Editing a minibinder against a Streptomyces beta-lactamase domain

The target is the class A beta-lactamase catalytic domain of a protein from Streptomyces. The site is made largely of loops, bordered by strand and helix, and mixes hydrophobic side chains with several arginines and aspartates.

The target sequence: MDIDGRVDAFVGNAPSRAVLLRSLRGRDVCVRRNADRVFPAASLMKVPLAIAVLEQLDATRVVRRSELGRTAYPSVLEVFDERHEFTLVELCGLMLATSDNPIGTFLVELVGMEAVTATAERAGAHHTHMRVGFSDRDLGAAARSSTTTADDMALILRYAATQAHLRPVLGALRNSVRNFRLPLRLPDDLKVAHKTGSLRRLAHDAGILFGRHHDLIAVFLTEDQADTAAVGIQIGDCMADVWRLLGEPV

The starting binder, 64 residues long: MDFVEEIVDKILKLYGSDEVDSESRKRFYKKVENAFSIFDPNKDLDYFFDVAELFYFEEFGVII

This is the structural model for those sequences.
């Protein structure tokens, strides 16, 4: 089975599954399935949010822990006392690595949703629109109003990977703590920069694998899935099979 | 209390959702139970709490 066939096995007949694989280095790979279909972005929107913050605000600006709100649920912020100081670049890093919603909410309030959408536009991502912030409460249907595509996420990731001032974005994505999708079946020492997105019946992972011979953009978007744990395993299994077909260690 | 029930109750308490309706709790429990039944104990064990937490976010409508 070749890479195209393996991706077809993951997508099946489901218009609600999209895959984009595109090499940045190594063997020339470009596989696209439903890659222009619009999906709710969920927390994938945190990637262009971090880019917008670093490009439009002073990334070295200091914010005291006490300036961020408390939340009803666990946040990475709770390991810091009131007097701790963050730079904006550090807050972006914590948000991307942990998918923290209180930090995301704060950063959206600083930079604005229109700036995030404009940032996606500058990367060439014309179907990525931020229309809802992040909350620790049920937003109902509004939670799905921000959009992206697999094509757009690949453009945004490529933009982050080619701009020296965005190196901290890739660094944070390489240290994600939510690894039950793209990296699931890959070696622990493989460098994977990725961001997950999750909502009811929706499971995304978008990232770049930095291999021995290949740097590969991999975007998996899924919606309308009855079992997102099974989807996470299927994403991991597909990614490992593709990686093996490229001759990379698994 | 079985292991899955303990995890479900811990997550519900952690997120202040102790008094969710019984059908939502049952759906959440079934998702966590299913994940537990399909994970590879040699590779997936370290991810089990993260997966169970993701099912809380999925069931209760939080973007993550």
């Amino acid at each position: 089975m070749d890479i195209d066939g393996r991706v077809d096995a993951f997508v099946g007949n489901a218009p609600s599954r999209a895959v984009l694989l595109r090499s940045l280095r190594g063997r020339d790979v470009c596989v696209r399935r439903n890659a222009d279909r619009v999906f709710p972005a969920a927390s994938l929107m945190k990637v262009p949010l971090a880019i917008a913050v670093l490009e439009q605000l002073d990334a070295t600006r200091v914010v005291r822990r006490s300036e961020l709100g408390r939340t009803a649920y666990p946040s990475v912020l709770e390991v810091f006392d009131e007097r701790h100081e963050f730079t904006l670049v550090e807050l972006c890093g914590l948000m991307l690595a942990t998918s923290d919603n209180p930090i995301g909410t704060f950063l959206v309030e600083l930079v604005g949703m229109e700036a995030v959408t404009a940032t996606a536009e500058r990367a060439g991502a014309h179907h990525t629109h931020m229309r809802v912030g992040f909350s620790d409460r049920d937003l109902g249907a509004a939670a799905r109003s921000s959009t992206t595509t697999a094509d757009d996420m690949a453009l945004i990731l490529r933009y982050a990977a080619t701009q020296a001032h965005l190196r901290p974005v890739l660094g944070a994505l390489r240290n994600s703590v939510r690894n039950f999708r793209l990296p699931l079946r890959l070696p622990d020492d493989l460098k994977v920069a990725h961001k997950t997105g999750s909502l009811r019946r929706l499971a995304h992972d978008a990232g770049i694998l930095f291999g021995r011979h290949h740097d590969l953009i991999a975007v998996f978007l899924t919606e309308d899935q009855a079992d997102t744990a099974a989807v996470g395993i299927q994403i991991g299994d597909c990614m490992a099979d593709v990686w093996r077909l490229l001759g990379e260690p698994v | 209390m079985d292991f899955v029930e303990e995890i479900v109750d811990k997550i519900l308490k952690l997120y202040g959702s102790d008094e969710v309706d019984s059908e939502s709790r049952k759906r959440f429990y079934k998702k966590v139970e299913n994940a537990f039944s399909i994970f590879d104990p040699n590779k997936d064990l370290d991810y089990f709490f993260d997966v169970a937490e993701l099912f809380y976010f999925e069931e209760f409508g939080v973007i993550i």

All structures and outcomes here are computed, so real binding may differ. Each candidate is made from the best design so far, the incumbent, and compared with it. Edits always refer to the binder.

At the start, the binder's first helix meets target Y73 and P74, its second lies by target A229, A230 and I233, and its third runs past target R178 and F180. Its tail reaches target S43 and S198.

What happens with L14K/K43S/E58D? Computed binding goes down, and the starting design stays. Binder L14, in the first helix, rested on target P74, and loop residue K43 lay against target R185. E58, in the third helix, touched target L199, R200 and T228 and hydrogen-bonded to the last two. The candidate has no reliable placement. Aspartate may be too short to do the glutamate's job, but any of the edits could be responsible.

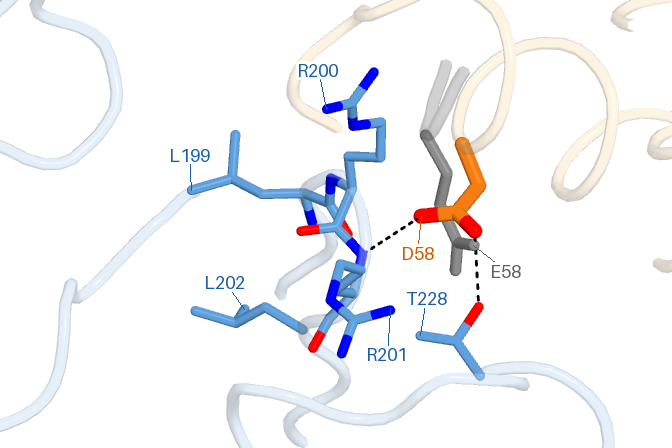
E58D beside target L199, R200 and T228, with the old side chain gray, the new one orange and target residues blue. Each close-up shows one of several predicted models, with close polar atoms joined by dashes; only those that persist from model to model count as bonds in the text.

What does Y15W do in the first helix? It is predicted to be harmless but no real help, so the incumbent is unchanged. Tryptophan sits against target Y73 and P74 just as tyrosine did, and binder V62 gains contact with Y73. Either aromatic ring seems to suit this surface.

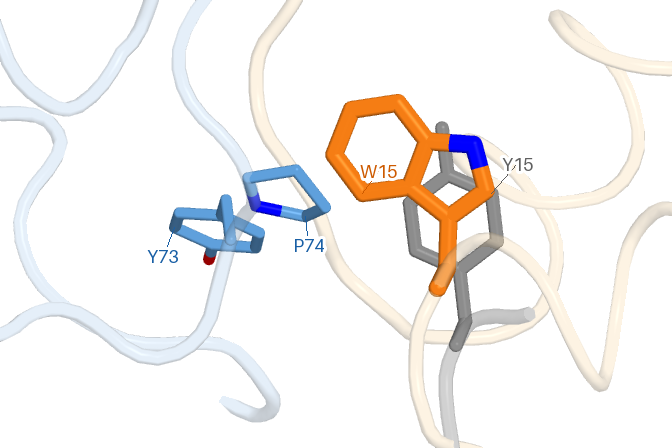
Y15W with target Y73 and P74.

How does L54Y fare in the third helix? The candidate is expected to be a weaker binder and is dropped. The leucine leaned on target R178, whereas with tyrosine the complex has no dependable arrangement. A long, rigid ring may be more than this spot can hold.

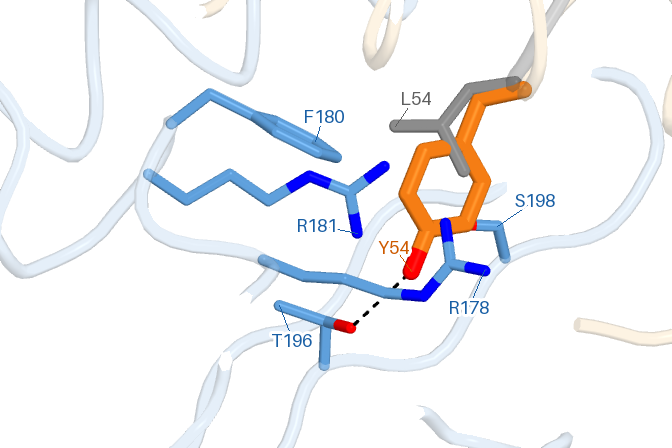
L54Y near target R178, F180 and R181.

And F57S, a turn further along? This edit is predicted to be harmful and is not kept. The phenylalanine only grazed target R178, yet the serine version cannot be placed with confidence. So faint a contact does not explain the loss. The ring may support the binder's own fold, and serine is also less inclined to form a helix.

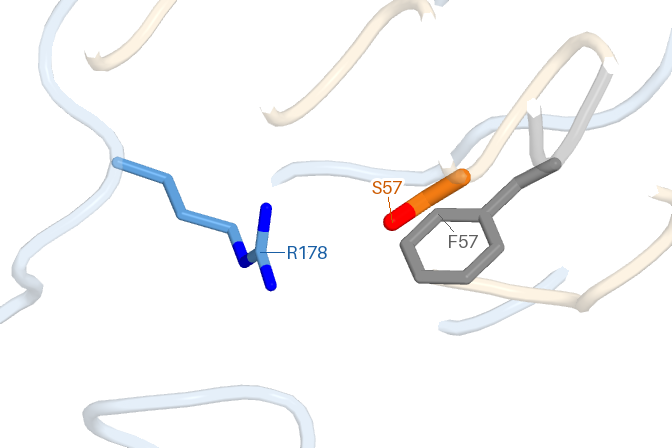
F57S next to target R178.

What comes of Y47K/L54V/V62I? Computed binding goes up, and this candidate becomes the incumbent. In the third helix, K47 keeps the tyrosine's contacts with target N179, F180 and L184, plausibly through the hydrocarbon stretch of the lysine. V54 touches target F180 as well as R178. In the tail, V62 only skimmed its surroundings, while the longer I62 settles against target D136 and R137.

Elsewhere, binder D50 gains contact with target F180 and binder F57 with target Y73, while binder K43 leaves target R185. The fit looks closer in several places, but no single edit can take the credit.

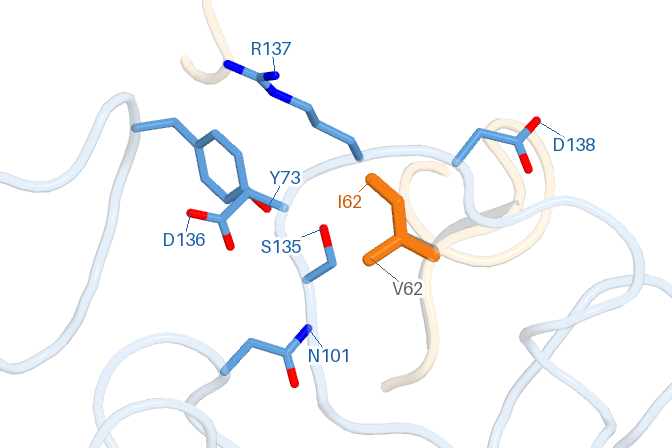
V62I among target N101, S135, D136 and R137.

What about I64T, at the very end of the tail? Computed binding falls sharply, and the edit is discarded. I64 nestled against target S99 and S198, with hydrogen bonds involving the backbone to target S43 and S198. With threonine, no trustworthy pose emerges. Threonine keeps the branched shape but is smaller and polar, so it may fill the space too poorly to hold that backbone in place.

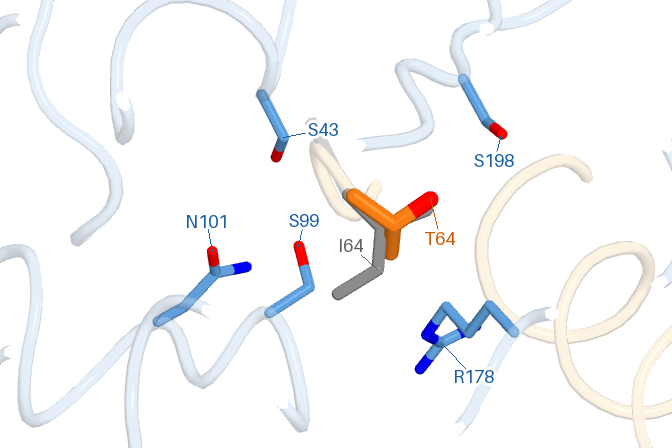
I64T with target S43, S99 and S198.

Where does A35L/F60Q/I62V lead? It is expected to give a weaker binder, and the incumbent stands. Position 35, in the second helix, only brushes target A229 before and after. Position 60, in the third, trades faint contacts with target D138 and R200 for an equally faint one with L139. Valine at 62 gives up the packing on target D136 and R137.

Binder E58 gains a backbone hydrogen bond to target R200, and binder I64 reaches target R178. However, the L14–P74 and Y15–Y73 contacts between binder and target disappear, as does binder N34's hydrogen bond to target D227. The result fits a preference for isoleucine at 62 without isolating it.

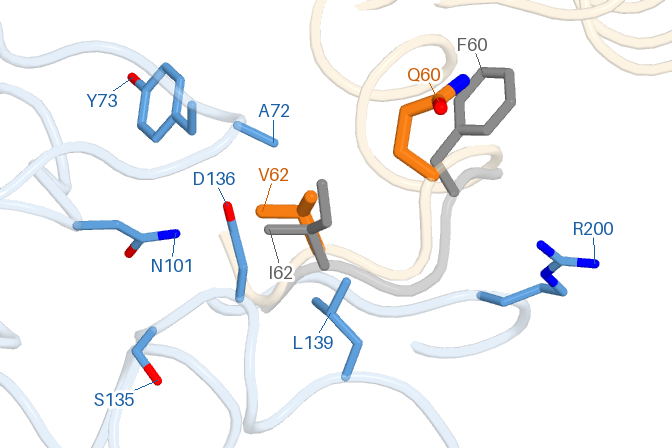
I62V and F60Q with nearby target residues, including D136, L139 and R200.

How about F39I, in the loop after the second helix? This is predicted to be very harmful and is left behind. The phenylalanine touched both target L184 and I233, and without it the binder's position becomes uncertain. Isoleucine is also hydrophobic, but it may lack the reach and flat face needed to span the two.

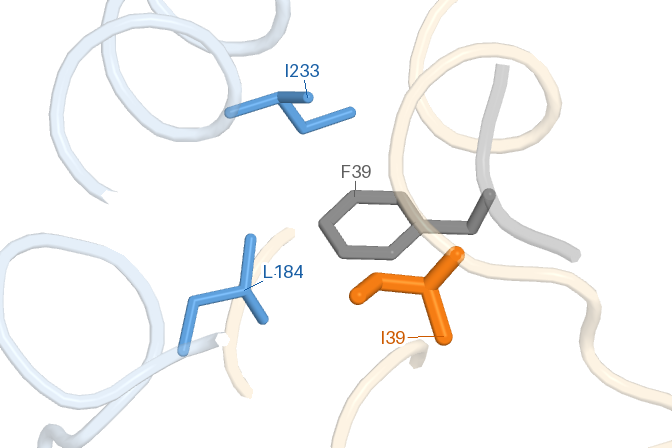
F39I, laid onto the earlier design's pose, with target L184 and I233.

What does the tail make of I63Y? The candidate is expected to be a much weaker binder and is rejected. I63 was tucked among target A42, S43, F134 and A143, with a backbone hydrogen bond to target N101. The tyrosine version yields no convincing complex. A pocket that suits a compact aliphatic side chain probably has little room for a ring and its hydroxyl.

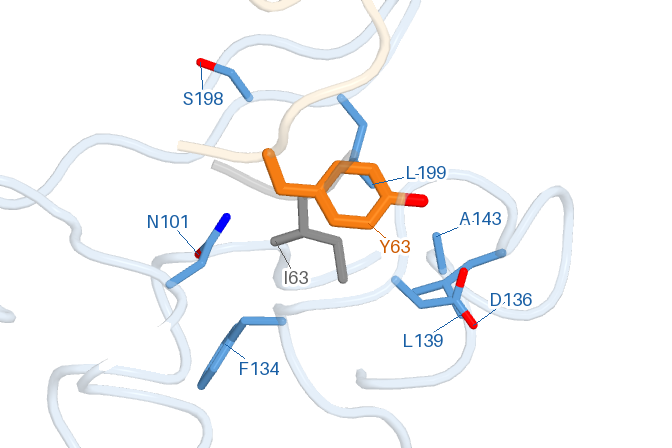
I63Y surrounded by target N101, F134, A143 and L199.

What is the effect of A35S in the second helix? Computed binding goes down, so alanine stays. Both residues make only glancing contact with target A229, but neighboring binder N34 loses its hydrogen bond to target D227. That bond also vanished in the candidate containing A35L. Alanine's small size and liking for helices may help seat this segment, though its own contact explains little.

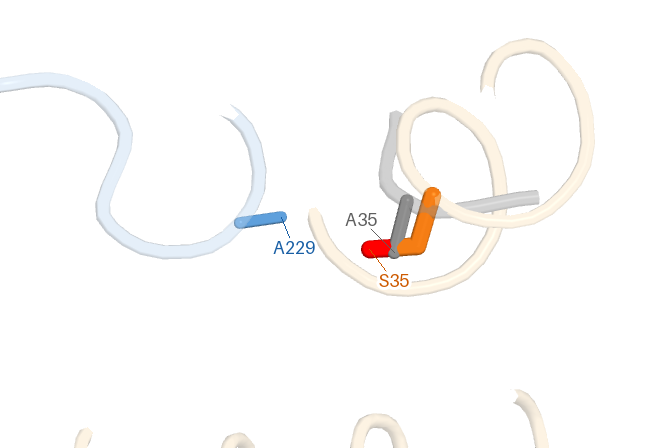
A35S beside target A229.

How does K47A turn out? It is predicted to be harmful, and lysine is retained. K47 lay along target N179, F180 and L184, while alanine scarcely reaches the latter two. Binder L14, Y15 and F57 also lose contacts with the target's Y73–P74 patch, and binder K31 comes close to target R200, pairing positive charges. Since tyrosine covered the same residues as lysine, length seems to count at 47, and removing it may let the whole binder shift.

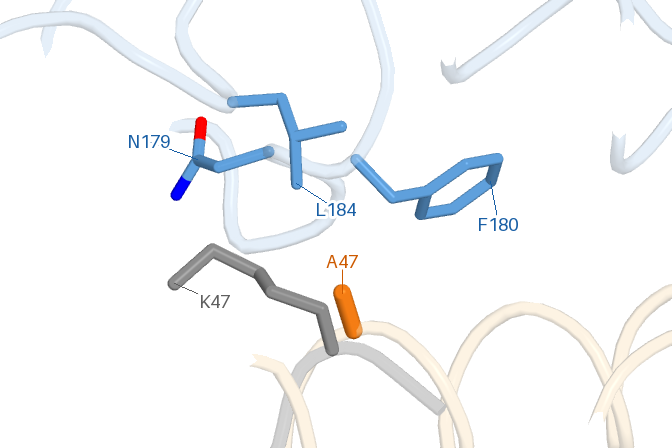
K47A facing target N179, F180 and L184.

What happens with I64L? Computed binding drops steeply, and the incumbent holds. In place of isoleucine's contacts with target S43, S99 and S198, there is no credible pose. Leucine has the same size and similar hydrophobicity but branches one carbon further out. Read alongside I64T, this suggests that the position needs both isoleucine's shape and its nonpolar bulk.

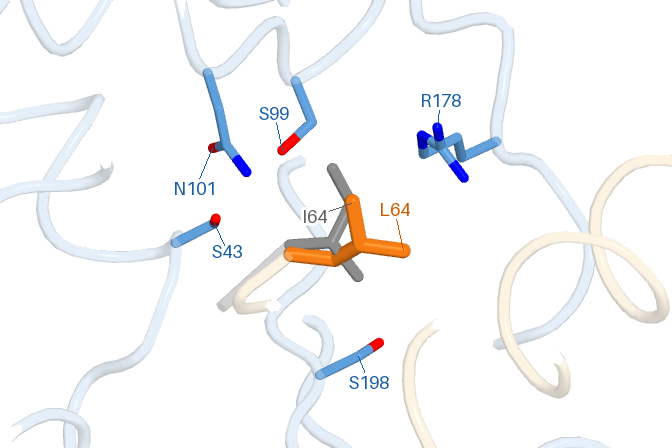
I64L with target S43, S99 and S198.

And the same swap in the second helix, I38L? It is predicted to be helpful, and the candidate takes over as incumbent. Isoleucine touched target A230 and I233, and leucine adds A229. Binder E58 gains a backbone hydrogen bond to target R200, while binder N34 loses its bond to target D227, so that bond is evidently not required for a gain. Leucine may spread better over this nonpolar stretch of target helix, and it generally suits helices well.

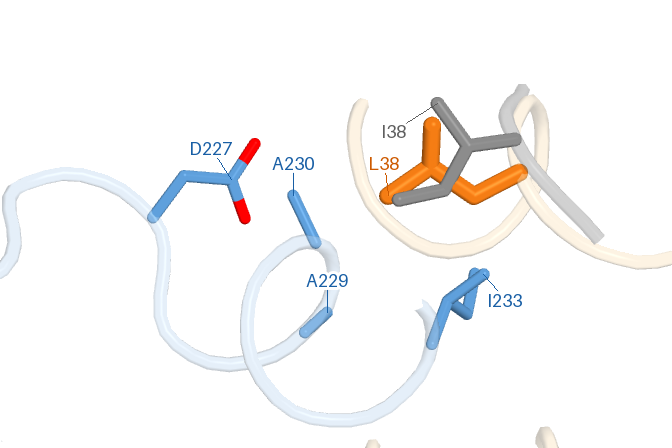
I38L against target A229, A230 and I233.

What follows from F55L in the third helix? The candidate is expected to be a much stronger binder and is the new incumbent. Phenylalanine pressed on target A229, yet leucine merely grazes target T228, so the explanation probably lies elsewhere. Binder E58 exchanges its contacts with target R200 for a salt bridge to target R181, and binder N34 recovers its hydrogen bond to target D227. Perhaps the smaller side chain lets the helices settle where these polar groups can meet.

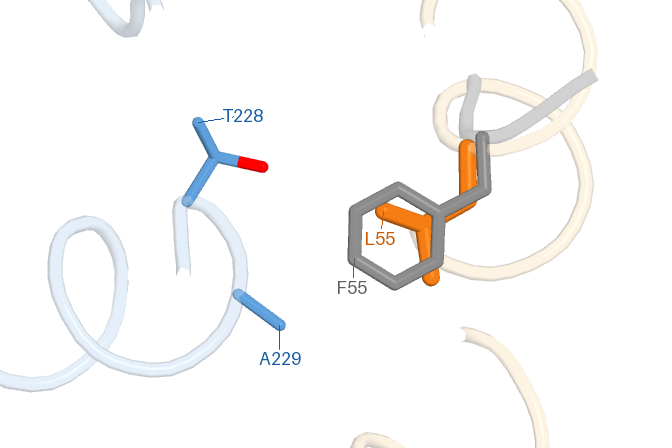
F55L near target T228 and A229.

What does L38I/K47L/F60S bring? It is predicted to be severely harmful and is not adopted. Position 38 still touches target A229, A230 and I233. Leucine at 47 keeps target F180 but loses N179 and L184, and S60, like the phenylalanine before it, has little to do with the target.

Binder V54 gains contact with target R178, but binder V51 comes off target A229 and binder I62 off target D136 and R137. Undoing a helpful edit and shortening position 47 could both contribute, and F60 may have been supporting the nearby tail. The effects cannot be separated.

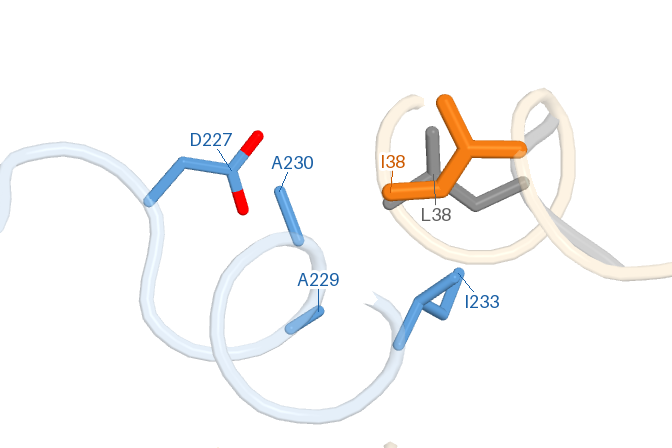
L38I with target D227, A229, A230 and I233.

The best design overall is therefore the F55L candidate, which carries I38L/Y47K/L54V/F55L/V62I. It has a confidently modelled interface and is expected to be a much stronger binder than the start.

Its sequence: MDFVEEIVDKILKLYGSDEVDSESRKRFYKKVENAFSLFDPNKDLDKFFDVAEVLYFEEFGIII

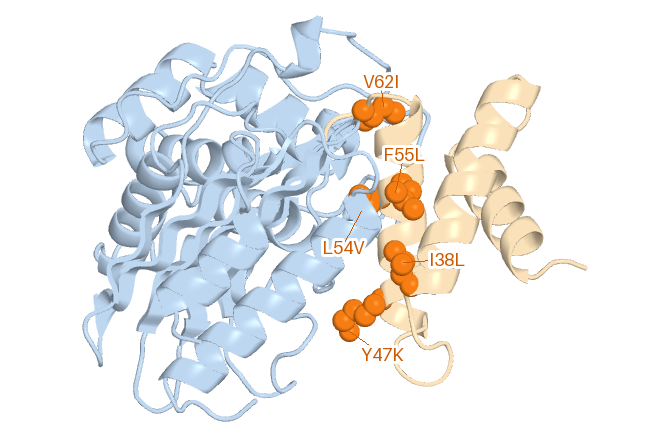
The whole final complex, with the target pale blue, the binder pale orange and side chains that differ from the start shown as orange spheres.

The predictions favor a tail with isoleucine at 63, among target A42, F134 and A143, and at 64, against target S99 and S198. Isoleucine at 62 also looks useful, though it was never tested alone. On the target's A229–I233 helix, they favor leucine at binder position 38 and phenylalanine at 39, with alanine kept at 35. Target F180 and L184 appear to want a long side chain at 47, with a compact aliphatic one nearby at 54. Target Y73 and P74 accept tyrosine or tryptophan at 15, with binder L14 and F57 alongside.

Leucine is strongly favored over phenylalanine at 55. Around these residues, the best model pairs binder D44, E53 and E58 with target R185, R178 and R181, respectively, although those salt bridges were not tested individually. The predictions argue against tyrosine at 54 or 63, serine at 35 or 57, isoleucine at 39, alanine at 47, and even replacements as similar as threonine or leucine at 64.